Side-chain substitutions in a nanobody against a bacterial YdhR family protein

The target, a bacterial YdhR family protein: MHVQIVRFQLKDMSEKEYAAISVELAPAFAEVPGLDSKIWLADASTGTFGGVYCWSDRAAMEEFAKSELFNAVMTHPNLTNITSTDFTVMDSPTRVTLGALVAG

The starting nanobody (VHH): QVQLVESGGGLVQAGDSLRLSCAASGRTDGLLSMGWFRQAPGKERERVASILERSDDLDYADSVKGRFTISRDNAKRTLYLQMNTLKPEDTAVYYCAAFRGLLDNYWGQGTQVTVSS

The site included two target loops, one carrying K11 and D12 and the other running from H76 to L79, along with the helical residues E17, I21, L25 and L69. The binder's CDR2 faced the charged residues, CDR1 met target N78, and CDR3 covered the hydrophobic helical surface. Numbering is sequential along each chain, with no antibody scheme applied. All structures and binding effects here came from structure prediction, and none was measured in a lab.

The first trial made S to N at position 55, G to A at position 101 and L to I at position 102, which in the model left the binder far worse at binding. Binder S55 had hydrogen bonded to target D12, the G101 backbone had bonded to target H76, and L102 had sat among target I21, L25, H76 and L79. The variant could not be placed reliably, so no single substitution could be blamed.

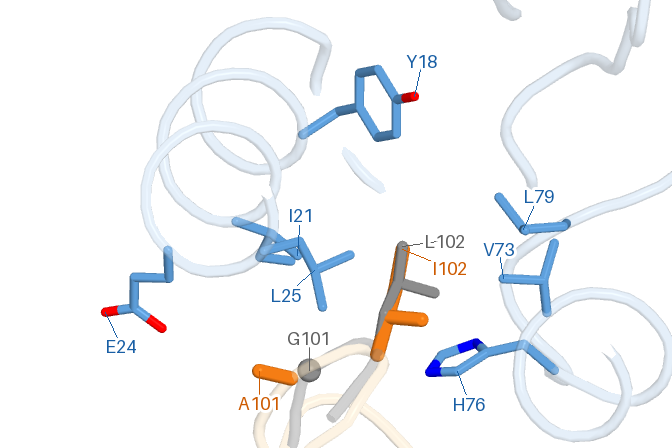
L to I at position 102 and G to A at position 101 near target I21, L25 and H76, with old side chains gray, new ones orange and target residues blue. The close-ups each come from a single predicted structure, whose polar contacts are dashed; the description keeps to bonds found in a majority of the models.

Next, L to H at position 32 and F to L at position 99 greatly weakened predicted affinity. Binder L32 had rested against target N78, and F99 against target H76 and P77. Added polarity or a smaller side chain may have spoiled that packing, but there was no dependable structure to check.

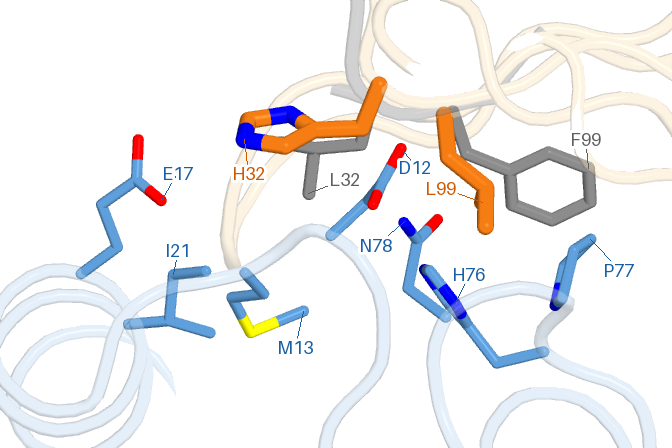
L to H at position 32 and F to L at position 99, overlaid on the earlier pose near target H76, P77 and N78.

With R to K at position 54, D to E at position 57 and L to I at position 102, the binder's predicted hold tightened, and this became the running best. Both charges were conserved, so binder K54 kept the salt bridge to target E17, and E57 the one to target K11. Binder I102 still met target I21, L25 and H76, though no longer L79. These similar contacts did not explain the gain.

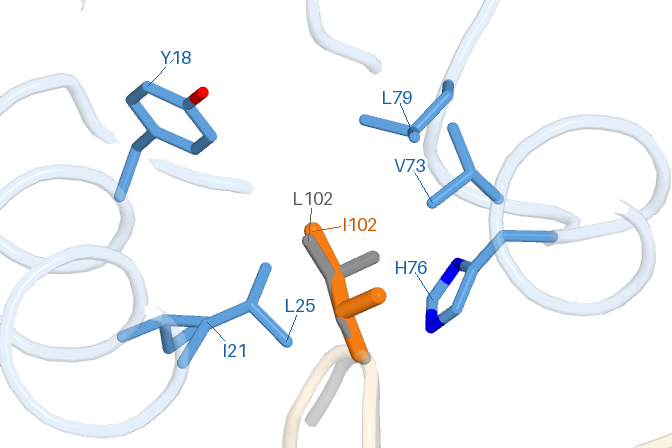
L to I at position 102 among target I21, L25, H76 and L79.

For F to M at position 99 with L to I at position 103, the computed verdict was a badly impaired binder. Binder F99 had covered target H76 and P77, while L103 had touched target L25 and L69. Both replacements were hydrophobic, suggesting a problem of shape, although the variant's placement was too uncertain to tell.

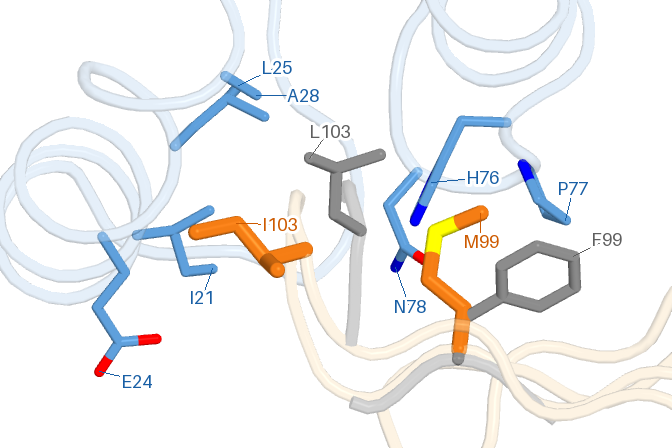
F to M at position 99 and L to I at position 103, overlaid on the earlier pose near target L25, H76 and P77.

Under L to N at position 32, G to Q at position 101 and N to A at position 105, predicted binding was far worse. Binder L32 and G101 had made backbone hydrogen bonds to target N78 and H76 respectively, whereas N105 had no consistent partner. No reliable complex emerged. Glutamine may have been too bulky for the space glycine occupied.

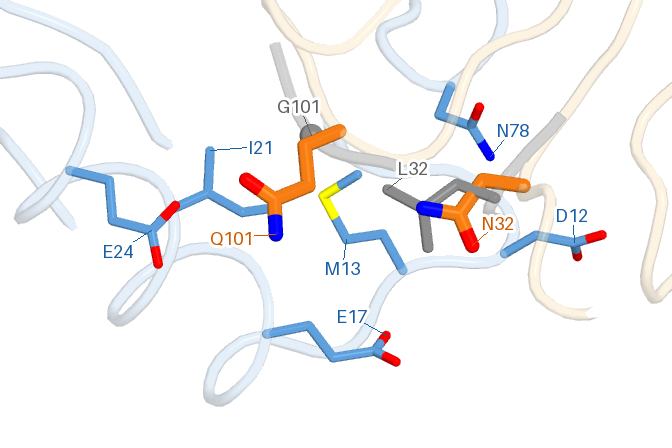
L to N at position 32 and G to Q at position 101 near target M13, I21 and N78.

Versus the running best, L to G at position 52 with I to L at position 102 was predicted to bind far worse. Glycine removed a side chain that had spanned target K11, D12 and P77, plausibly leaving a gap between the loops. The other substitution restored the original leucine where isoleucine had met target I21, L25 and H76. The model settled on no clear arrangement.

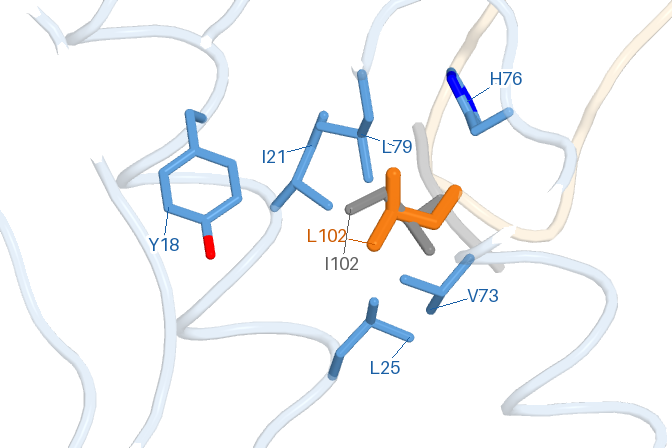
I to L at position 102 beside target I21, L25 and H76.

In the model, E to L at position 57, R to K at position 100 and L to H at position 103 appeared to make binding much poorer. Leucine could not keep the salt bridge to target K11, and histidine put a polar ring where the binder had touched target L25 and L69. Binder R100 had only grazed target I21, so the other two seemed likelier causes, though the new contacts were unresolved.

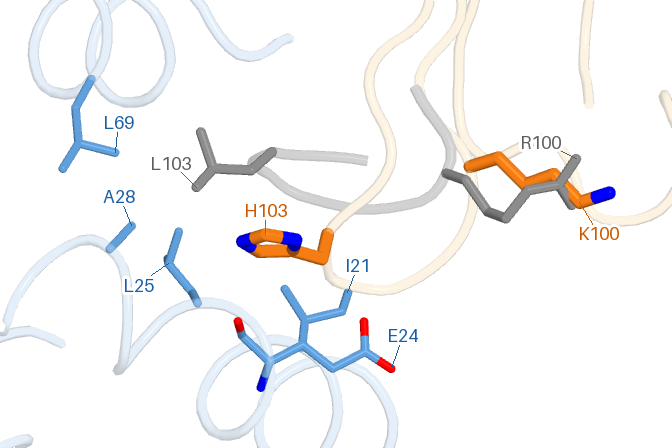
L to H at position 103 and R to K at position 100, overlaid on the earlier pose near target I21, E24, L25 and L69.

The next trial, L to F at position 52 and G to A at position 101, improved predicted affinity and was carried forward. Binder F52 kept the contacts with target K11, D12 and P77 and also reached N78. Binder A101 lay against target I21 in place of the backbone bond to H76. Elsewhere, binder L32 gained target M13 and binder I102 gained target A72 and V73, while binder R47 lost hydrogen bonds to the target backbone at T75 and H76. Broader packing probably outweighed the lost bonds.

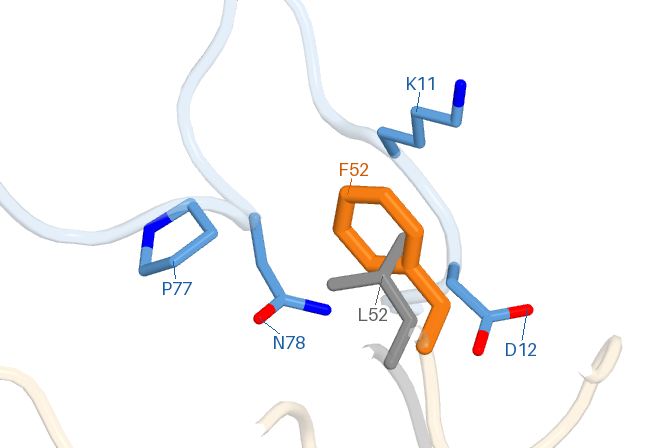
L to F at position 52 beside target K11, D12, P77 and N78.

With S to T at position 50 and F to W at position 99, the modelled hold loosened. Binder T50 pressed against target P77, which serine had only brushed, and W99 still covered target H76 and P77. However, binder L32 lost target M13, so the extra bulk may have shifted the fit.

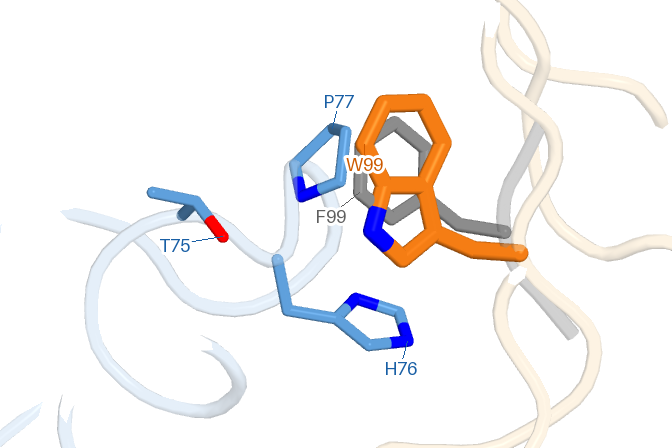
F to W at position 99 beside target T75, H76 and P77.

The variant with S to R at position 50, E to Y at position 57 and I to L at position 102 was computed to be severely impaired. Arginine may have crowded target P77, and tyrosine removed the negative charge beside target K11. Leucine reshaped a side chain that had nestled among target L25, A72, V73, H76 and L79. No trustworthy structure was available to separate these effects.

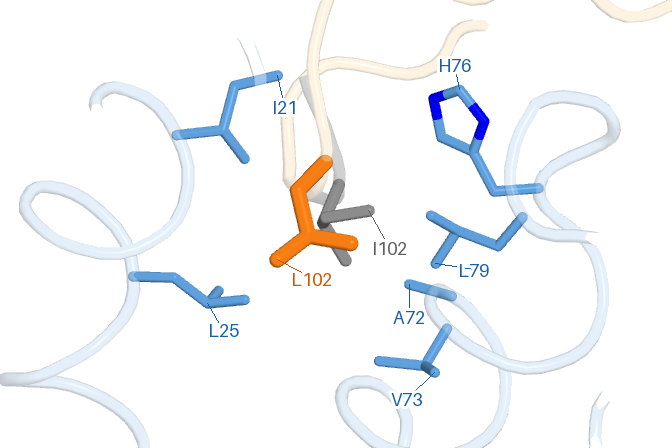
I to L at position 102, overlaid on the earlier pose among target L25, A72, V73, H76 and L79.

Under L to G at position 32, S to L at position 33 and L to F at position 103, expected binding was much worse. Glycine removed the side chain touching target M13, leucine lacked serine's hydroxyl for bonding to target N78, and phenylalanine added bulk by target L25 and L69. Any of these could explain why the model failed to seat the binder convincingly.

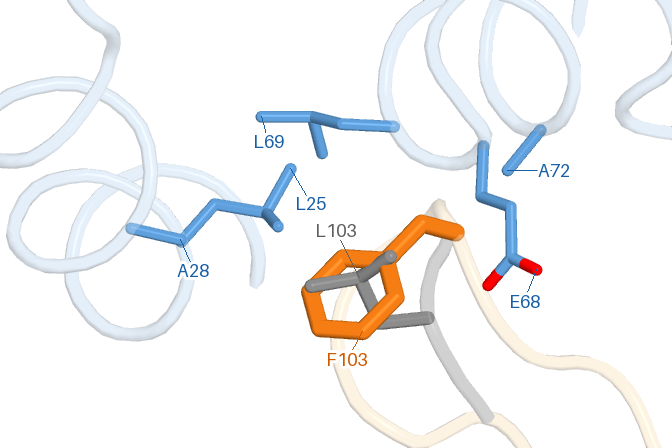
L to F at position 103 near target L25, A28 and L69.

Compared with the running best, F to Y at both positions 52 and 99 bound far worse in the prediction. Both rings kept their neighbours, binder Y52 added a hydrogen bond to the target P77 backbone, and the binder's A101 backbone bonded to target H76. Binder L32 lost target M13, but that hardly explained so large a drop. The cost of stripping water from the new hydroxyls was one possibility.

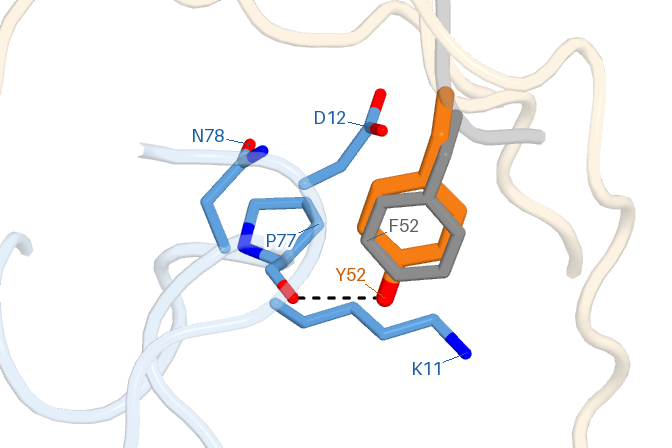
F to Y at position 52 beside target K11, D12, P77 and N78.

In the model, S to T at position 33 and N to D at position 105 appeared to leave the binder worse at binding. Binder T33 kept serine's contacts with target P77 and N78, while D105 lost a faint contact with target A72. Binder L32 and L103 actually gained packing, so the contacts offered no clear reason.

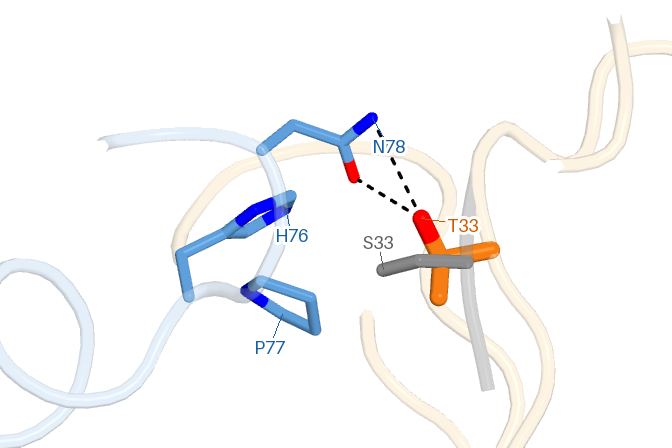
S to T at position 33 beside target H76, P77 and N78.

Then S to I at position 55 and L to P at position 103 sharply weakened predicted affinity. Isoleucine had no hydroxyl to offer target D12, and proline shortened the side chain facing target L25 and L69 while possibly distorting CDR3. The bound geometry remained uncertain.

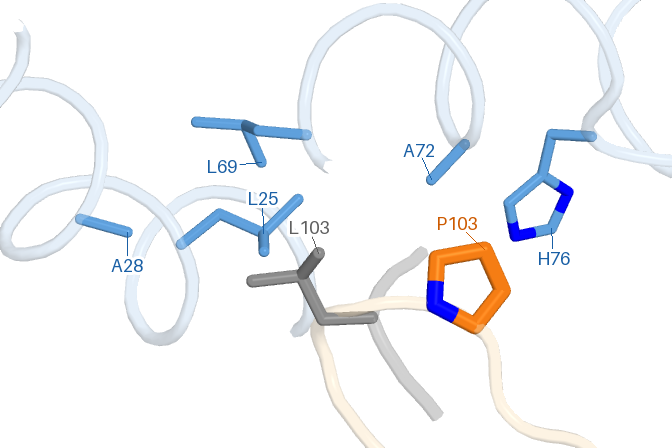
L to P at position 103 near target L25, L69 and A72.

With F to M at position 99 and L to I at position 103 tried again, the predicted hold tightened, giving a new running best. Binder M99 kept target H76 and P77, and I103 kept target L25 but lost L69. Binder L32 gained target N78, and in the binder's framework F37 reached target P77 and the R45 backbone bonded to target N71. Binder S33 and I102 lost target P77 and A72 respectively. This pair had fared far worse before F52 and A101 were in place, so its effect apparently depended on that background.

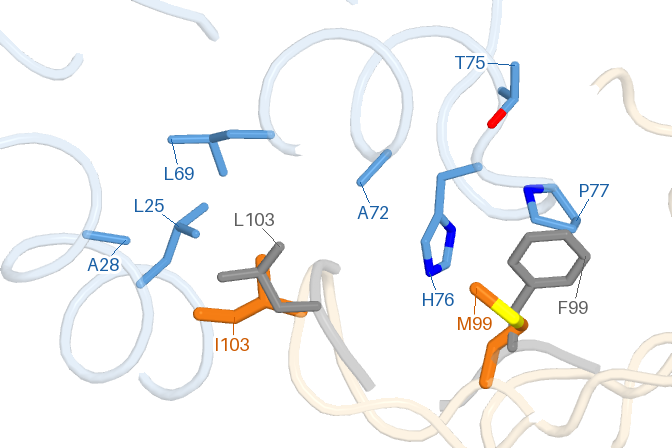
L to I at position 103 and F to M at position 99 near target L25, L69, H76 and P77.

For F to Y at position 52 with K to Y at position 54, the computed verdict was a greatly impaired binder. Tyrosine could not replace the salt bridge from binder K54 to target E17, and position 52 again carried a hydroxyl toward the target loops. Either may have mattered, but the complex could not be modelled with confidence.

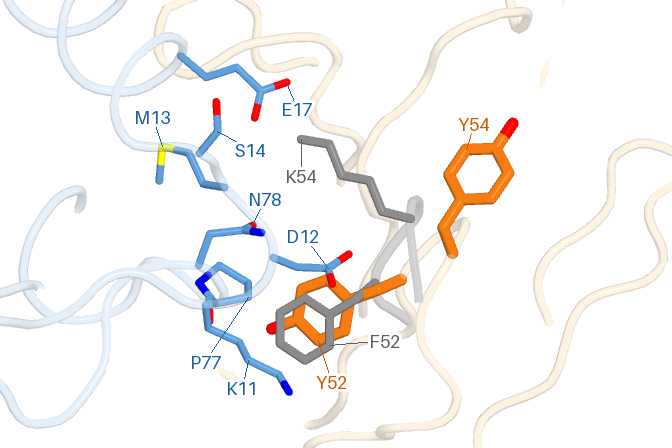
K to Y at position 54 and F to Y at position 52, overlaid on the earlier pose near target D12, E17 and P77.

The overall best came from the fifteenth trial. It carried F52, K54, E57, M99, A101, I102 and I103, had a confidently modelled interface, and was predicted to bind far better than the start.

Its sequence: QVQLVESGGGLVQAGDSLRLSCAASGRTDGLLSMGWFRQAPGKERERVASIFEKSDELDYADSVKGRFTISRDNAKRTLYLQMNTLKPEDTAVYYCAAMRAIIDNYWGQGTQVTVSS

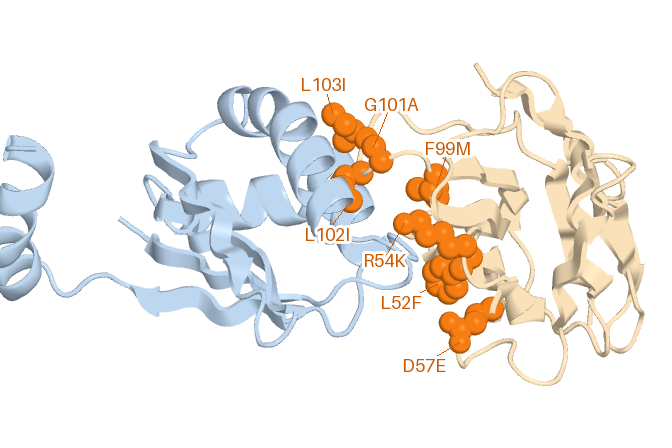
The whole final complex, with the target pale blue, the binder pale orange and side chains that differ from the start as orange spheres.

Taken together, the predictions favored a CDR2 that complemented the target's charges: a positive residue at binder position 54 for target E17, an acid at 57 for target K11, and serine at 55 for target D12. They favored phenylalanine at binder position 52 spanning both target loops, leucine at 32 against target M13 and N78, and serine at 33 bonding to target N78. In CDR3 they favored moderately sized hydrophobic residues, with methionine or phenylalanine at 99 over target H76 and P77, alanine at 101 against target I21, isoleucine at 102 in the patch around target L25, and isoleucine or leucine at 103.

The predictions disfavored variants with tyrosine or glycine at binder position 52, larger rings at 99, more bulk at 33 or 50, lost charges at 54 or 57, or histidine, phenylalanine or proline at 103. Every trial changed several residues, so these preferences belonged to combinations, and even the same pair of substitutions fared differently as the rest of the binder changed.